# Side-chain swaps in an antibody designed against CsgB

The target was the curlin subunit CsgB from Alishewanella, possibly a single domain of it: MGVAEVSANDASISLAQLLDRHGNSNALVILQRGTVNSADVTQSGLANVAELQQIGMLNEIALQQAGVGNQASVRQVGFGNQANLAQLGNANAISLEQWGGQSFDLTQIGNGIEISIVQY

The starting binder was an antibody Fv with heavy (HC) and light (LC) variable domains: VH: EVQLVQSGAEVKKPGESLKISCQAFGYTFTDHYIEWIRQMPGQGLEWIGLIYPFINQVNYNENFKGQATLSADKSSSTAYLQWSSLKASDTAMYFCARIPDDDYYGLALDYWGQGTMVTVSS VL: DVVMTQTPLSLPVTPGEPASISCTSGQSLKDKSGNNLLHWYLQKPGQSPKLLIYKASNRESGVPDRFSGSGSGTDFTLKISRVEAEDVGVYFCSQLTRKRRTFGQGTKLEIK

Numbering runs sequentially along each chain, without an antibody numbering scheme. Binder residues carry HC or LC, and unprefixed residues belong to the target. All structures and binding effects described here came from computation, not measurement.

The site centred on the hydrophobic side chains of V36, M57, L58 and F79, interspersed with glycines that leave the backbone accessible. In the starting model, CDR-H2 reached V77 and W99, CDR-H3 hydrogen-bonded around T35, and LC K32 formed a salt bridge with D40. Each variant was compared with the working design, meaning the best one so far.

## 1. HC position 50

The first swap was L to W at HC position 50, in CDR-H2, where the leucine rested against F79. The variant came out behind in the prediction and was dropped.

Tryptophan reached both M57 and F79, but HC Y33 lost F79, HC Y52 lost G78, and HC Q57 lost its hydrogen bond to the F79 backbone. The large ring probably displaced its neighbours.

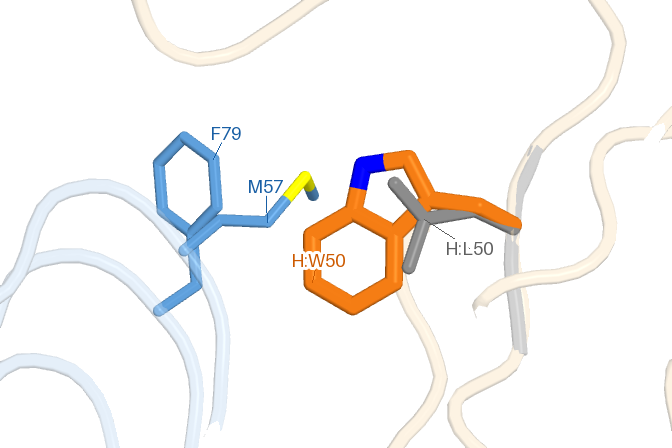
L to W at HC position 50 beside M57 and F79, with the old side chain gray (overlaid on the new pose), the new one orange and target residues blue. Each close-up shows one of several predicted models, with close polar atoms joined by dashes; the text follows the consensus of the predictions, so the two can differ.

## 2. HC positions 57 and 101, LC position 98

This variant combined Q to W at HC position 57, D to I at HC position 101 and R to L at LC position 98. The glutamine had touched F79 and G100, bonding to the F79 backbone, while the aspartate grazed G34, T35 and G56. The arginine had hydrogen-bonded to G80, Q82 and S103. The calculation disfavored the combination, and it was discarded.

HC W57 met G78, W99 and G100, and HC I101 reached R33, G34 and T35, but LC L98 made no lasting contact. Lost hydrogen bonds may have outweighed the added packing, although no single swap could be blamed.

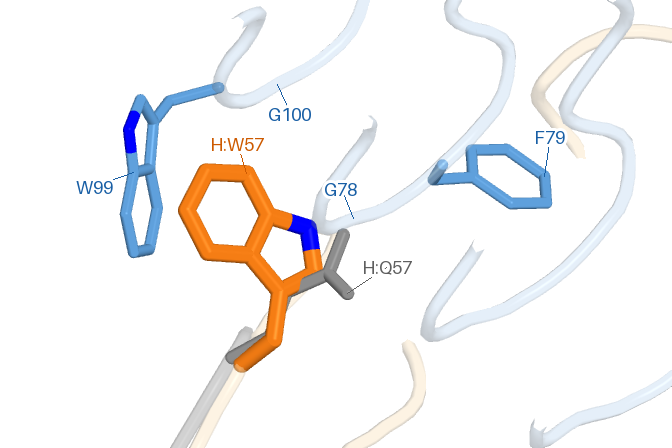
Q to W at HC position 57, overlaid near G78, F79, W99 and G100.

## 3. HC position 59

N to A at HC position 59 shortened a side chain that lay against F79. The prediction was essentially level, so asparagine stayed.

Alanine still touched F79, suggesting that the amide contributed little.

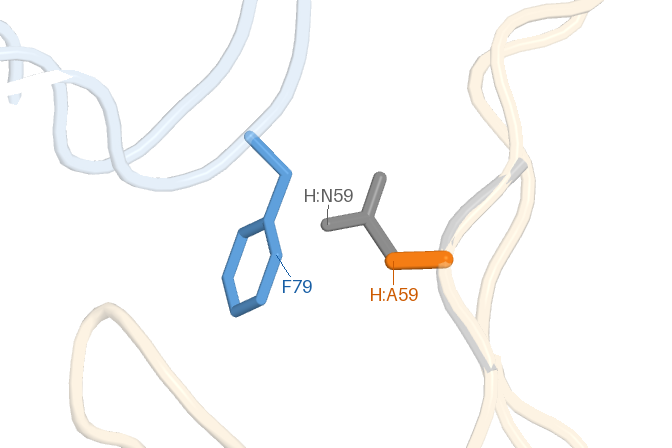
N to A at HC position 59, overlaid beside F79.

## 4. LC position 97

In CDR-L3, T to Y at LC position 97 replaced a residue that only brushed L58 and F79. This variant came out ahead in the prediction and became the working design.

Tyrosine lay against V36 and L58, plausibly covering hydrophobic surface beyond threonine's reach. That apparently outweighed LC L96 losing L58 and LC R98 losing G80.

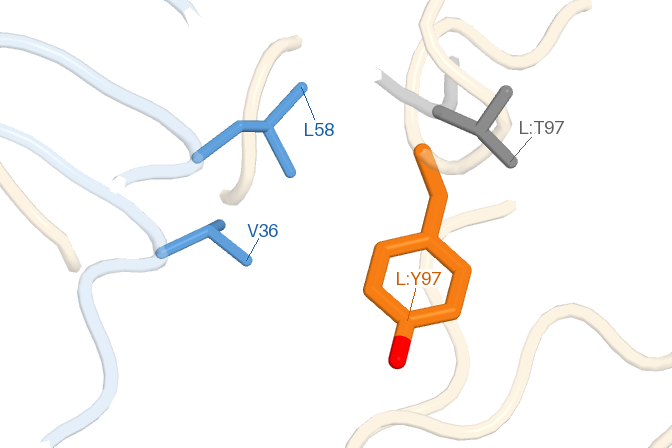
T to Y at LC position 97, with V36 and L58.

## 5. LC position 31

D to A at LC position 31 removed a CDR-L1 charge that had no persistent target contact. The calculation favored the swap, and it was carried forward.

Alanine did not engage the target either, while LC Y97 lost L58 and HC D102 lost a backbone hydrogen bond to T35. The contacts did not explain the gain.

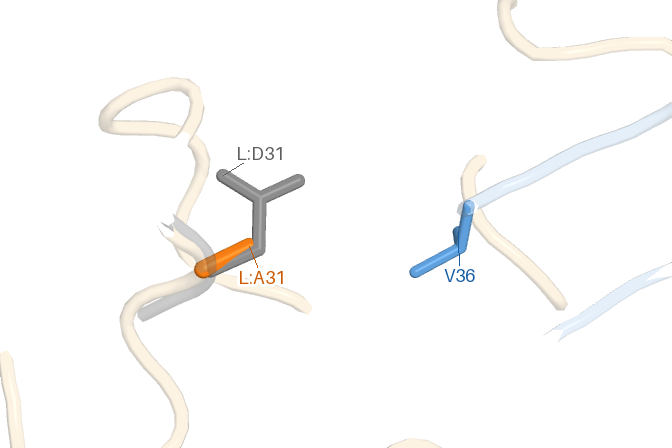
D to A at LC position 31, with V36.

## 6. HC position 107

L to D at HC position 107 put a charge in CDR-H3 where leucine had touched V36, M57 and L58. The variant was disfavored by the calculation and set aside.

Aspartate only skimmed T35, V36 and M57. In this background, the lost hydrophobic packing probably cost more than new contacts from HC G106 and LC K99 returned.

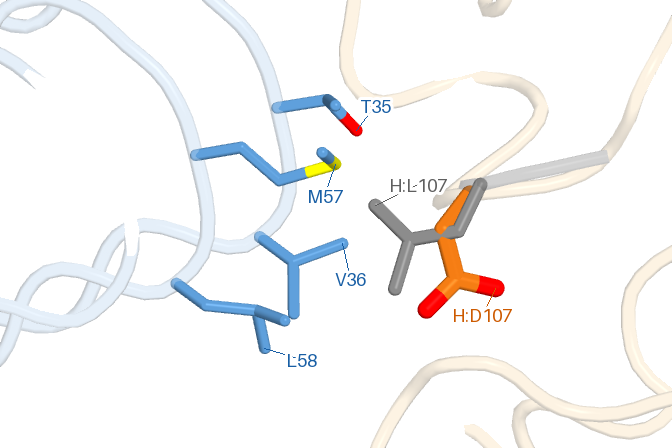
L to D at HC position 107, with T35, V36, M57 and L58.

## 7. HC position 99

Next came I to F at HC position 99, whose isoleucine contacted M57. It fell far behind in the prediction, leaving the working design unchanged.

Phenylalanine also contacted M57, so the contacts alone did not account for the drop. The space may have been too tight for a rigid ring.

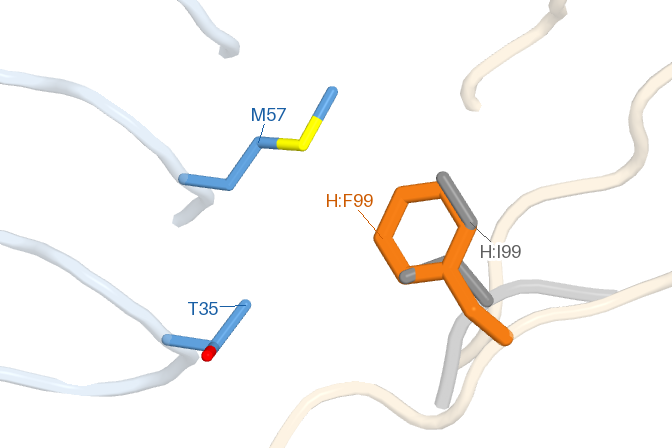
I to F at HC position 99, with T35 and M57.

## 8. HC position 106

G to A at HC position 106 added a methyl group where glycine grazed T35 and V36. The calculation showed no clear preference, and glycine was retained.

Alanine's contact was equally faint, so the methyl seemed to be tolerated without adding useful packing.

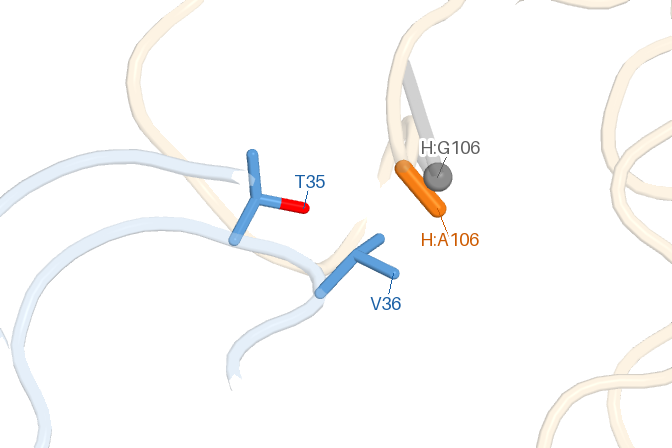
G to A at HC position 106, with T35 and V36.

## 9. HC positions 33, 104 and 107

Three HC swaps came together: Y to F at position 33, Y to D at position 104 and L to D at position 107. HC Y33 had touched G56 and M57, HC Y104 had no stable partner, and HC L107 had covered V36, M57 and L58. The trio came out ahead in the prediction, and all three were kept.

HC F33 held G56 and M57 and added F79, a suitably nonpolar setting for a ring without a hydroxyl. HC D107 touched V36, the HC G106 backbone bonded to T35, and LC Y97 regained L58. Because HC D107 had been disfavored alone, its companions presumably offset or altered its effect, but their contributions could not be separated.

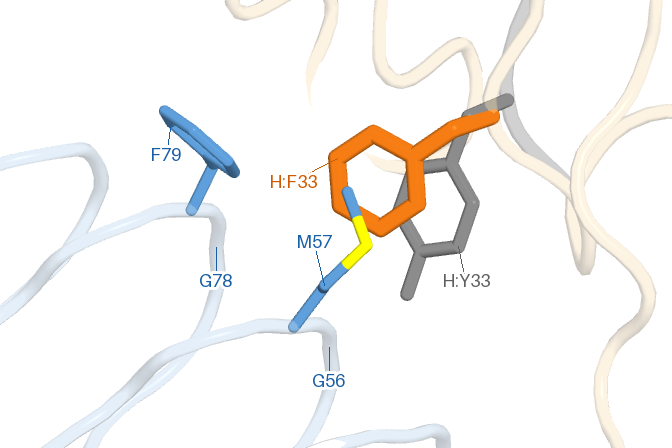
Y to F at HC position 33, with G56, M57, G78 and F79.

## 10. HC positions 99 and 100, LC position 100

This variant joined I to V at HC position 99, P to S at HC position 100 and R to S at LC position 100. The isoleucine had leaned on M57, the proline had brushed T35, and the arginine had no consistent contact. Favored by the calculation, it became the working design.

HC V99 kept M57, HC S100 still only brushed T35, and LC S100 stayed off the target. With no new contact to explain the gain, a better fit or easier conformation of CDR-H3 was one possibility.

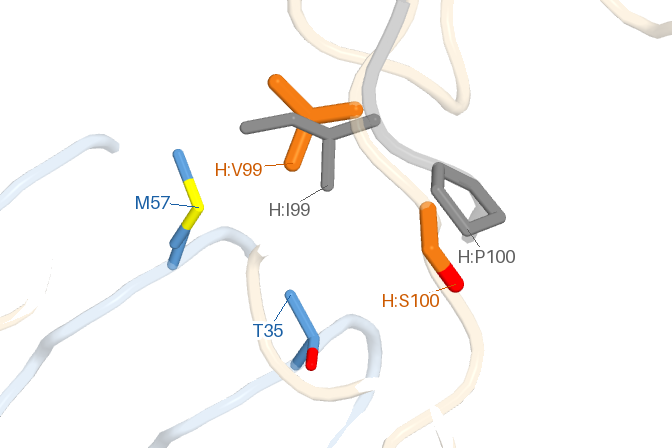
I to V at HC position 99 and P to S at HC position 100, with T35 and M57.

## 11. HC positions 33, 50 and 106

The HC swaps here were F to Q at position 33, L to F at position 50 and G to S at position 106. HC F33 had spanned G56, M57 and F79, HC L50 had touched F79, and the HC G106 backbone had bonded to T35. The calculation strongly disfavored the set, and none was kept.

HC Q33 retained only M57, while HC F50 and HC S106 preserved their predecessors' contacts. LC K99 also lost a salt bridge with E60. Removing the ring at HC position 33 was a plausible cause, though it was not tested alone.

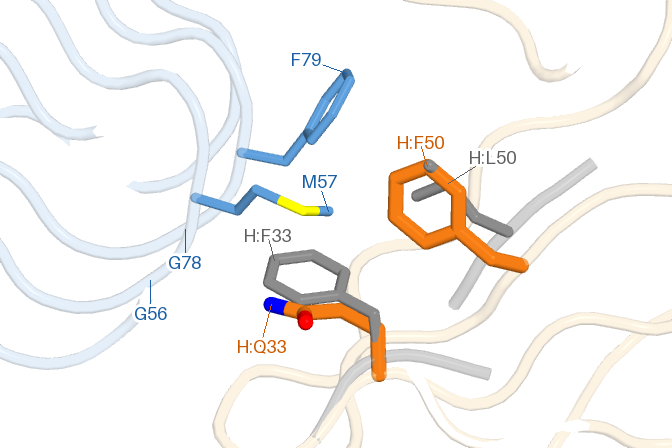
F to Q at HC position 33 and L to F at HC position 50, with G56, M57, G78 and F79.

## 12. HC position 103

D to E at HC position 103 lengthened a side chain that hydrogen-bonded to T35 and the V36 backbone. The two versions were roughly tied in the prediction, so aspartate remained.

Glutamate made the same bonds, suggesting that the carboxylate mattered more than its exact reach.

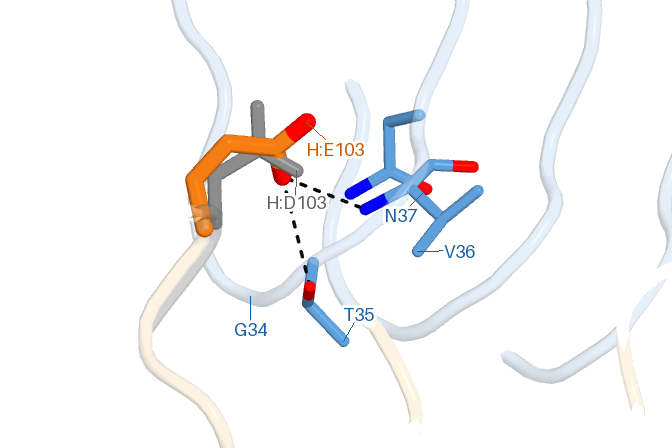
D to E at HC position 103, with G34, T35, V36 and N37.

## 13. HC position 106, LC positions 96 and 97

G to I at HC position 106 accompanied L to N at LC position 96 and Y to W at LC position 97. The glycine backbone had bonded to T35, the leucine had touched M57, L58 and F79, and the tyrosine had covered V36 and L58. The variant came out far behind in the prediction and was dropped.

It could not be placed reliably on the target, so its contacts were unknown. Added bulk and a polar amide facing the hydrophobic centre could each have contributed.

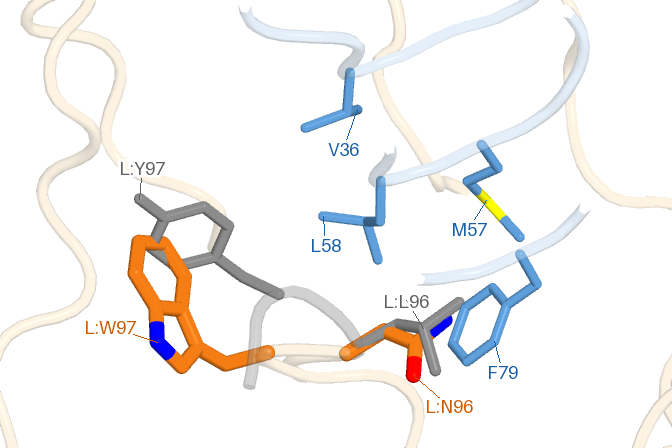
L to N at LC position 96 and Y to W at LC position 97, laid onto the earlier pose beside V36, M57, L58 and F79.

## 14. LC position 100

S to R at LC position 100 restored the original residue where serine had no lasting target contact. The prediction hardly moved, and serine stayed.

Arginine likewise found no steady partner. This suggested that the gain in variant 10 came from one or both HC swaps.

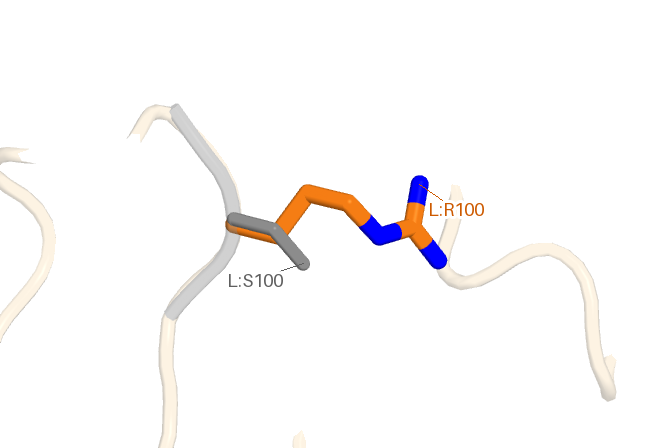
S to R at LC position 100, with no target residue close enough to draw.

## The final design and what the target wants

Variant 10 was the best overall, far ahead of the starting design in the prediction. It carried HC F33, HC V99, HC S100, HC D104, HC D107, LC A31, LC Y97 and LC S100.

Its sequence was: VH: EVQLVQSGAEVKKPGESLKISCQAFGYTFTDHFIEWIRQMPGQGLEWIGLIYPFINQVNYNENFKGQATLSADKSSSTAYLQWSSLKASDTAMYFCARVSDDDDYGDALDYWGQGTMVTVSS VL: DVVMTQTPLSLPVTPGEPASISCTSGQSLKAKSGNNLLHWYLQKPGQSPKLLIYKASNRESGVPDRFSGSGSGTDFTLKISRVEAEDVGVYFCSQLYRKSRTFGQGTKLEIK

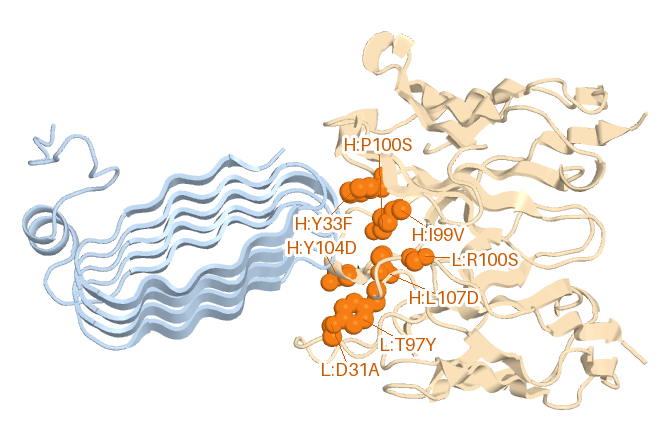
The final complex, with the target pale blue, the binder pale orange and side chains that differ from the start as orange spheres.

The predictions favored closely fitted hydrophobic cover over V36, M57, L58 and F79. Aromatic rings at HC position 33 and LC position 97 supplied it, alongside moderate aliphatic side chains at HC positions 50 and 99 and LC position 96. HC F54 and HC I55 extended that cover to V77.

Around this centre, the favored design kept polar partners: an acid at HC position 103 for T35 and the V36 backbone, and HC Q57 for the F79 backbone. LC K32 and LC K99 paired with D40 and E60, respectively, although neither lysine was varied.

The predictions argued against tryptophan at HC position 50, phenylalanine at HC position 99 and aspartate introduced alone at HC position 107. On the weaker evidence of combined swaps, they also discouraged polar replacements at HC position 33 and LC position 96, and trading peripheral hydrogen bonds for hydrophobic bulk.